# Nanobody substitutions at a mixed hydrophobic and charged site on a DUF4440 protein

The site on the DUF4440 domain-containing protein from Crocinitomicaceae posed a problem of mixed chemistry. Aliphatic and aromatic side chains lay among charged ones, so a binder had to cover nonpolar surface while leaving nearby charges paired or solvated.

Target sequence: MNTLHISDTTQLKEIKKAFNDKFSHLKIEFFAEEHESGEASTYKSMYDDELYLKDIRTNHSEGDLSIDGHQKTSTFESNFKEHFGVNVQVWRRAGNLWLQTTITDKWTLSEQEKKGVEYDS

Starting nanobody (VHH) sequence: EVQLQESGGGLVQAGGSLRLSCAASGRTFSLYAMGWFRQAPGKEREFVAEILLIEGIAYYADSVKGRFTISRDNAKNTVYLQMNSLKPEDTAVYYCAAELITSPGYGYWGQGTQVTVSS

Predicted structure:
Amino acid sequence: MNTLHISDTTQLKEIKKAFNDKFSHLKIEFFAEEHESGEASTYKSMYDDELYLKDIRTNHSEGDLSIDGHQKTSTFESNFKEHFGVNVQVWRRAGNLWLQTTITDKWTLSEQEKKGVEYDS
Amino acid sequence: EVQLQESGGGLVQAGGSLRLSCAASGRTFSLYAMGWFRQAPGKEREFVAEILLIEGIAYYADSVKGRFTISRDNAKNTVYLQMNSLKPEDTAVYYCAAELITSPGYGYWGQGTQVTVSS
């Protein structure tokens, strides 16, 4: 699956689950504050995943969001913000930890996933 | 280009310690991660430890957790692997490797240094 449907009736956890189903060593988190490219989002602005998209945004556009693995991490994050009005950050599994992918946001989602997988073997 | 030079390998008795060093030279400002891998005879190369040079976060294979410590000295462009409580099964050639910010995957490798742990 290369797309997710985005609407006001979508819960954050549904998007997070669908993303992680495709990229088992990546996750996304939703934030109230936008971040600049290469910049980490703060934990204090992180939304509860039980919320709905309508609860955290003023741009109520509906449509499909690409999760194609060939896109850069930064492109994915900016498309989410620009088209759907939502601030997201991609995190990569790093052993027992999760890392925000700020330094490597020019890597593709597939490259991020491959990096995360390397620590499992 | 980045060049990596390992040192510190040798022969040690079980229960002993060794400290490996890997000095990086060349375009070292572009490094994202440095790590250690090892290969015993007849086995595939396996991950040992990694440190992310900017974040400072270290990761370890389960087989070495609690015994091995990776650290960095960014001023010297050098990473270290402190290996304590060594076991005969730690015997291998240990390779240093580097990953660039711009090029995911470990693309740069040292020549390897032999670590032999005798019973």
């Amino acid at each position: 699956m290369n797309t997710l449907h985005i609407s006001d009736t979508t819960q954050l956890k549904e998007i997070k689950k669908a993303f992680n189903d495709k990229f088992s060593h990546l996750k996304i988190e939703f934030f109230a504050e936008e971040h600049e490219s290469g910049e980490a989002s703060t934990y204090k602005s992180m939304y509860d995943d039980e919320l709905y998209l309508k609860d955290i945004r003023t741009n109520h556009s509906e449509g499909d969001l690409s999760i194609d693995g060939h896109q850069k991490t930064s492109t994915f994050e900016s498309n989410f913000k620009e088209h759907f009005g939502v601030n997201v950050q991609v995190w990569r599994r790093a052993g027992n930890l999760w890392l925000q992918t700020t330094i490597t946001d020019k890597w593709t989602l597939s490259e991020q996933e491959k990096k995360g997988v390397e620590y499992d073997s | 280009e980045v060049q990596l030079q390992e040192s510190g390998g040798g022969l040690v008795q079980a229960g002993g310690s060794l400290r490996l060093s890997c000095a990086a030279s060349g375009r070292t400002f572009s490094l994202y991660a440095m790590g250690w891998f090892r290969q015993a005879p007849g086995k595939e190369r396996e991950f040992v430890a990694e440190i992310l040079l900017i974040e400072g976060i270290a990761y370890y294979a389960d087989s070495v957790k609690g015994r091995f410590t990776i650290s960095r000295d960014n001023a010297k462009n050098t990473v270290y692997l402190q290996m304590n409580s060594l076991k005969p099964e730690d015997t291998a050639v240990y390779y240093c490797a580097a990953e660039l910010i711009t090029s995911p995957g470990y693309g740069y490798w040292g020549q390897g240094t032999q670590v032999t742990v005798s019973s």

Structures and outcomes were computed rather than measured, with each effect taken from a comparison of predicted interfaces. Numbering is sequential along each chain and follows no antibody scheme.

## E99L

Binder E99, in CDR3, lay against target W107 and formed a salt bridge with target K115. Leucine reduced predicted binding relative to the starting design, which remained the running best. No reliable pose emerged, so either the lost charge or the branched shape could have been responsible.

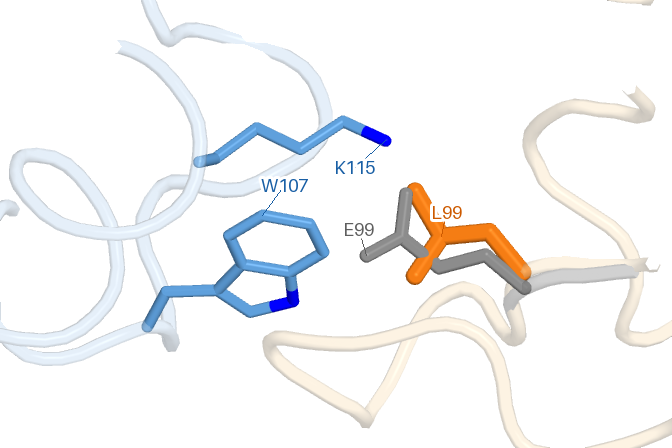
E99L is overlaid on the earlier pose, with the old side chain gray, the new one orange, and target W107 and K115 blue. These views use one predicted model apiece and draw its polar contacts as dashes; the description keeps to bonds found in a majority of the models.

## E99D

Aspartate shortened the same glutamate beside target W107 and K115 while preserving its charge. The variant was a far poorer predicted binder and could not be placed with confidence. Negative charge alone was apparently insufficient, and reach may have mattered.

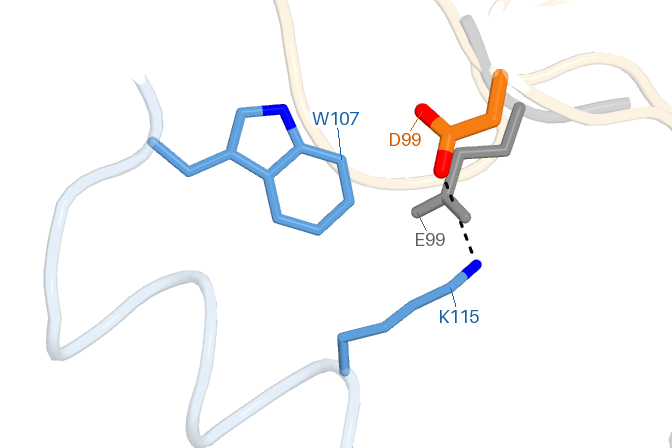
E99D is shown with target W107 and K115.

## I54V

Binder I54, in CDR2, rested on target I103. Trimming it to valine left predicted binding essentially unchanged, and the starting design was retained. Valine still met target I103, which gained a contact with binder I101 and lost one with binder E55. The extra methyl group seemed dispensable.

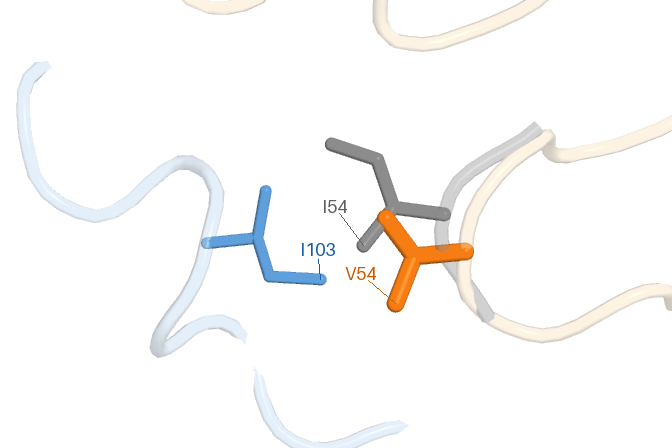
I54V is shown beside target I103.

## F29S+I57F

Binder F29, in CDR1, had no consistent target contact, while I57, in CDR2, touched target L99. Serine and phenylalanine together improved predicted binding, and this variant became the running best.

S29 remained out of steady contact, whereas F57 lay against target A94, L97 and Y119. Binder I101 also gained contact with target I103. The larger ring plausibly bridged the target's strand residues and helical tyrosine, although neither substitution was tested alone.

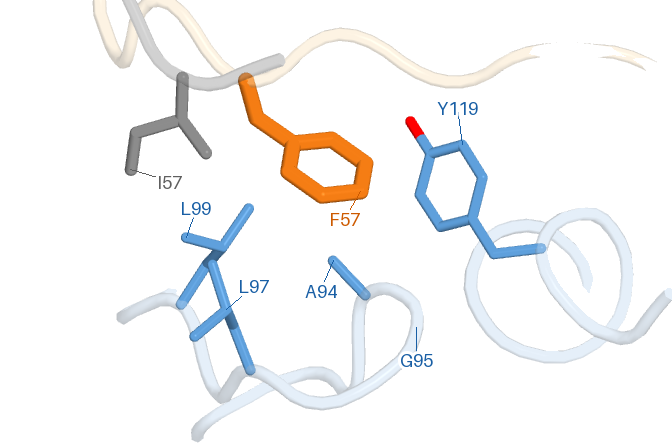
I57F is shown with target A94, G95, L97, L99 and Y119.

## P104V

Valine replaced binder P104, a CDR3 residue nestled against target W107 and E111. The predicted effect was strongly negative, and no dependable pose was found. Proline restricts the backbone, so its ring may have both shaped the loop and fitted the tryptophan.

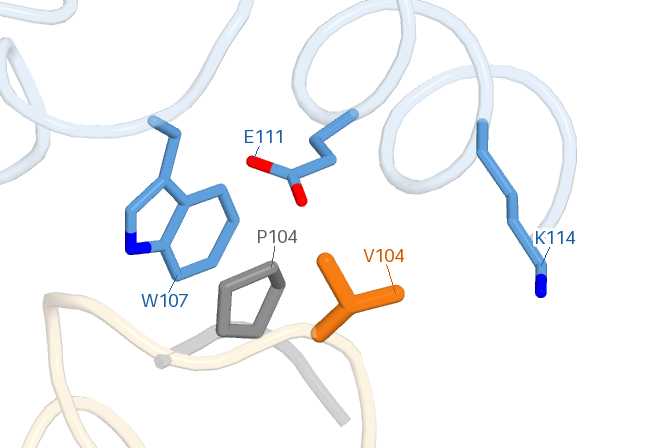
P104V is overlaid on the earlier pose near target W107, E111 and K114.

## L52M

Binder L52, in CDR2, only grazed target R92, L99 and Y119. Methionine was predicted to weaken binding greatly and left the binding geometry uncertain. Such slight contacts did not explain the loss, though leucine may have supported neighboring binder side chains.

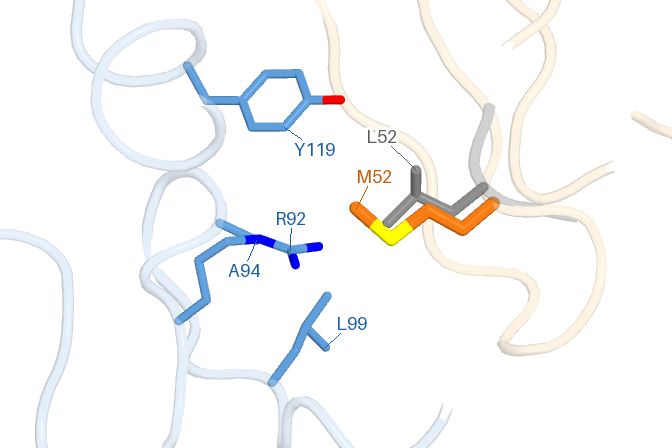
L52M is shown with target R92, A94, L99 and Y119.

## F57R+S103Y

This variant put arginine at binder F57, which covered target A94, L97 and Y119, and tyrosine at CDR3 residue S103, which brushed target W107. Predicted binding was sharply reduced, with no credible pose. A charge on the nonpolar patch was a plausible cause, but the bulky tyrosine could also have contributed.

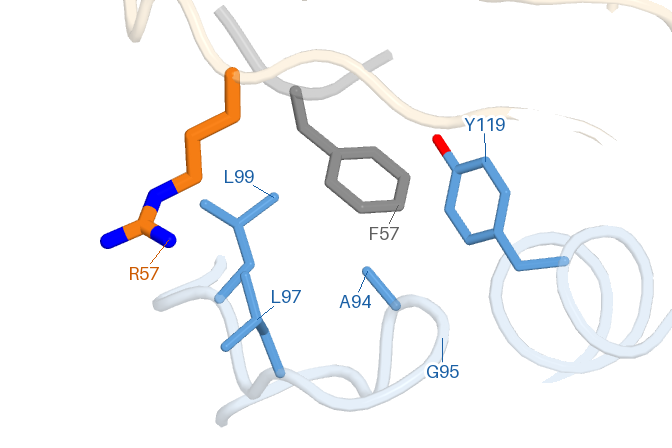
F57R is shown with target A94, G95, L97, L99 and Y119.

## Y32L+I54M

Binder Y32, in CDR1, hydrogen-bonded to target R92 and contacted target I103, T104 and W107; binder I54 shared I103. Substituting leucine and methionine was expected to reduce affinity greatly. New contacts could not be assigned. Leucine lacked tyrosine's ring and hydroxyl, a likely cost that could not be separated from the effect of I54M.

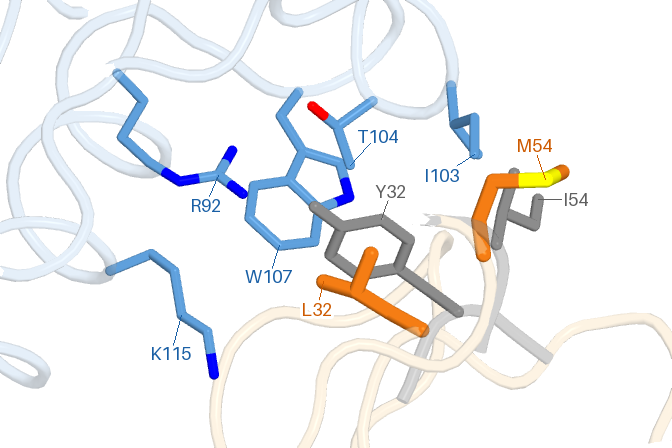
Y32L+I54M is shown with target R92, I103, T104, W107 and K115.

## T102S

Binder T102, in CDR3, made marginal contact with target W107. With serine, predicted binding was about the same, and the substitution was not carried forward. The contact stayed marginal, suggesting that threonine's methyl group added little.

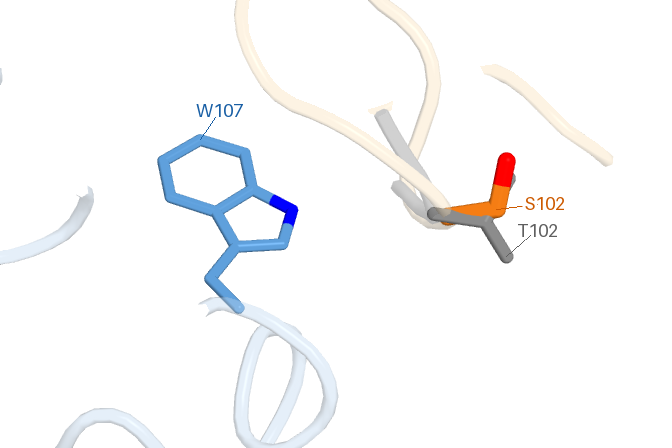
T102S is shown beside target W107.

## Y32H

Histidine replaced the binder tyrosine that engaged target R92, I103, T104 and W107. This made a much poorer predicted binder with no trustworthy pose. The smaller, more polar ring probably could not reach the arginine while also covering the nonpolar surface.

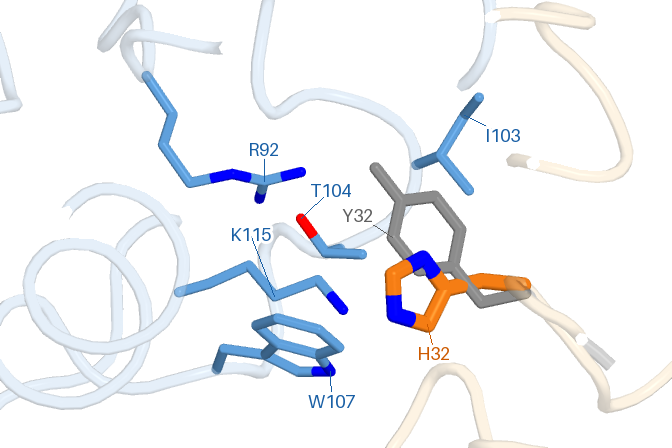
Y32H is overlaid on the earlier pose with target R92, I103, T104, W107 and K115.

## Y32H+S103H

Histidines replaced both binder Y32, the partner of target R92, and binder S103, at the fringe of target W107. The predicted effect was strongly negative, and the complex was poorly defined. Y32H alone had sufficed for a large loss, and S103H evidently did not rescue it.

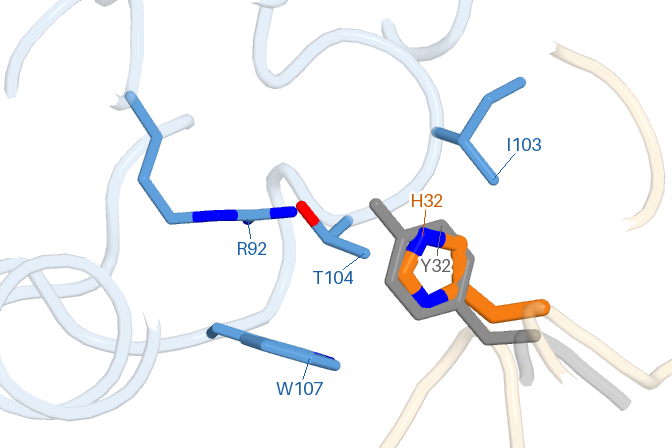
Y32H is shown with target R92, I103, T104 and W107.

## I54H+S103K

Binder I54, on target I103, became histidine, and binder S103, lightly touching target W107, became lysine. The pair was predicted to strengthen binding and joined F29S+I57F in the running best.

H54 still rested on target I103, and K103 only skimmed target W107, so the contacts did not explain the gain. More polar side chains may have suited these positions, but neither substitution could be credited individually.

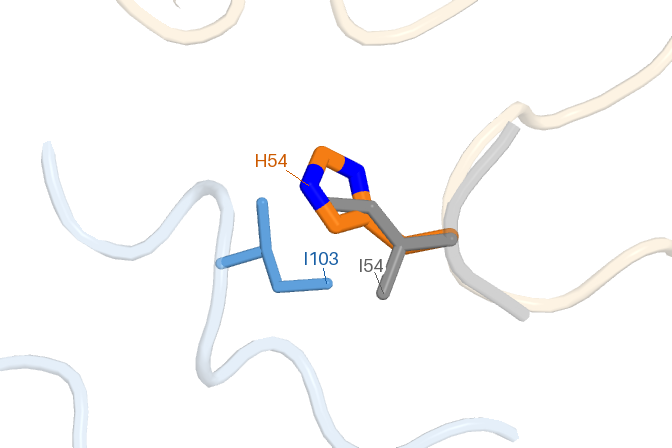
I54H is shown beside target I103.

## L52I+I101L

Binder L52 lay loosely near target R92, L99 and Y119, while CDR3 residue I101 touched target I103 and made a backbone hydrogen bond to target W107. Exchanging each for its isomer greatly reduced predicted binding and gave no reliable pose. Because size and hydrophobicity were preserved, branching probably mattered at one or both positions.

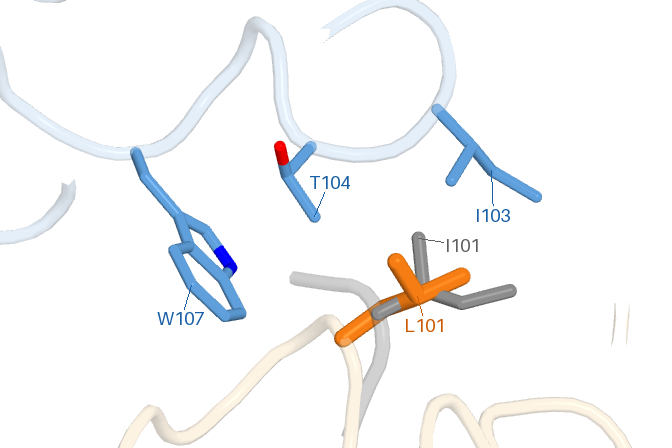
I101L is shown with target I103, T104 and W107.

## E99M

In the running best, binder E99 still contacted target W107 and paired with target K115. Methionine was expected to enhance affinity and was carried forward.

M99 kept the tryptophan contact without the salt bridge, which was therefore dispensable in this design. Methionine is long and unbranched, so it may have preserved a reach that leucine and aspartate lacked while avoiding the cost of desolvating a charge. Those two substitutions were made in the starting design, however, which limited the comparison.

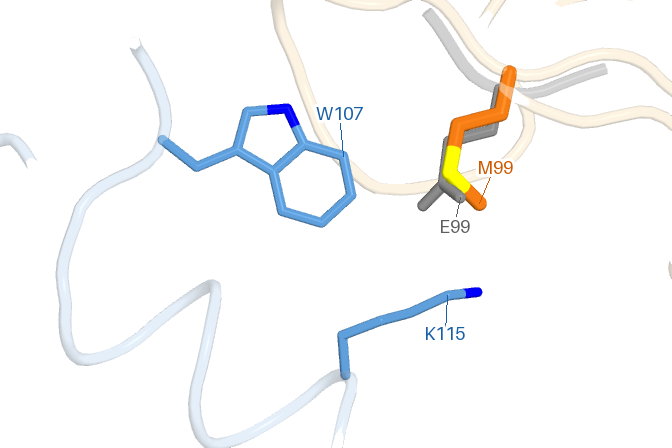
E99M is shown with target W107 and K115.

## H54M+K103D

Methionine replaced binder H54 on target I103, and aspartate reversed the charge of binder K103 near target W107. The variant was a poorer predicted binder. Both new residues kept the old contacts, leaving the cause unclear. An added acid may have been unfavorable near the target's acidic helix, or histidine may have fitted better than methionine.

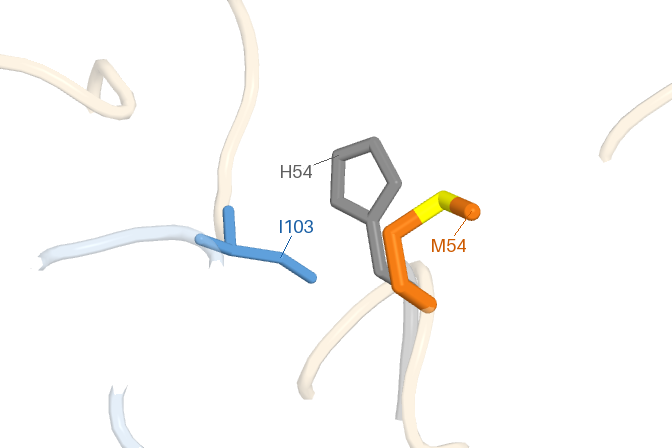
H54M is shown beside target I103.

## F57Y+P104D

Binder F57, against target A94, L97 and Y119, gained a hydroxyl, while binder P104, against target W107 and E111, became aspartate. Predicted binding fell steeply, and the nanobody could not be placed reliably. Aspartate may have loosened the loop and repelled target E111, although a penalty from the hydroxyl could not be excluded.

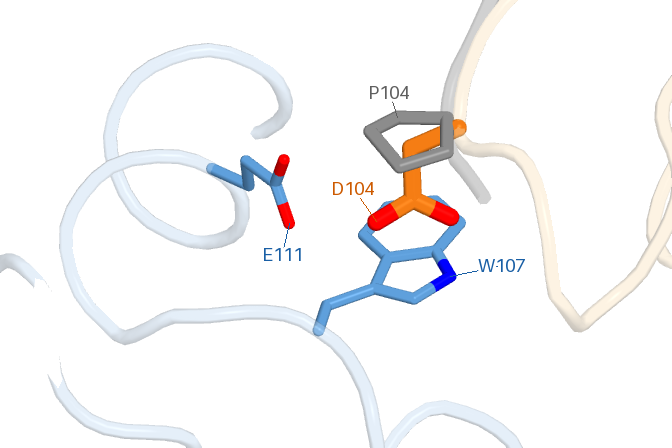
P104D is overlaid on the earlier pose with target W107 and E111.

## Y59R

Binder Y59, in CDR2, hydrogen-bonded to the backbone of target E118 and leaned on target Y119. The predicted effect of arginine was roughly neutral, so the running best kept tyrosine.

R59 contacted both residues and formed a salt bridge with E118, but approached the positive target K115. Binder E50 also came near the like-charged target E118. Binder F57 exchanged target Y119 for L99, while binder L52 picked up Y119. These gains and penalties may have cancelled.

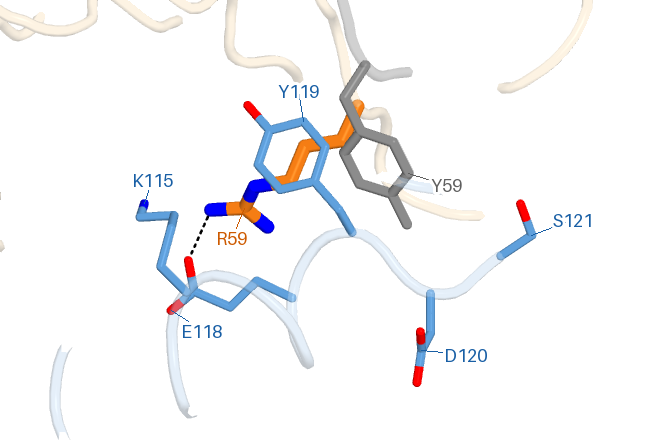
Y59R is shown with target K115, E118, Y119, D120 and S121.

## F57D

Aspartate replaced the binder ring that spanned target A94, L97 and Y119. It was predicted to weaken binding severely, and no convincing pose remained. A short, charged side chain was probably unable to cover this nonpolar patch and costly to bury there.

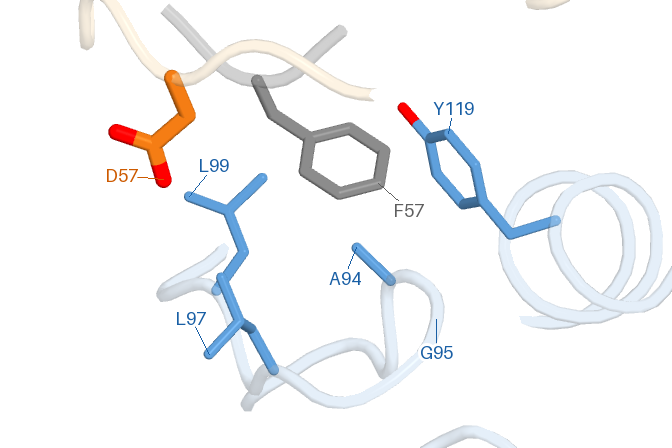
F57D is shown with target A94, G95, L97, L99 and Y119.

## F29S+I54H+I57F+E99M+S103K

The best design overall combined these substitutions. It was a far better predicted binder than the starting nanobody, although confidence in its modelled interface was moderate.

Final sequence: EVQLQESGGGLVQAGGSLRLSCAASGRTSSLYAMGWFRQAPGKEREFVAEILLHEGFAYYADSVKGRFTISRDNAKNTVYLQMNSLKPEDTAVYYCAAMLITKPGYGYWGQGTQVTVSS

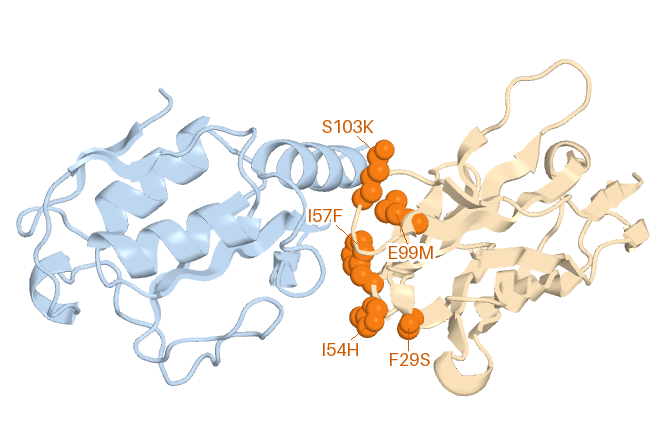
The final complex is shown with the target pale blue, the binder pale orange, and side chains that differ from the start as orange spheres.

## What the predictions favored at this site

The predictions favored closely fitted coverage of two nonpolar areas. Around target I103 and W107, this meant binder Y32, which also bonded to target R92, together with a long, unbranched M99, I101 and a rigid P104. Across target A94, L97 and Y119, it meant a nonpolar aromatic ring at binder position 57. Binder E50 added polar links to target K115 and Y119 but was never varied.

Binder positions 54, 59 and 102 tolerated some change, and H54 with K103 was favored as a pair. The predictions argued against aspartate at binder position 57, leucine or aspartate at 99, and the tested replacements of Y32, L52 and P104, even those that looked chemically conservative.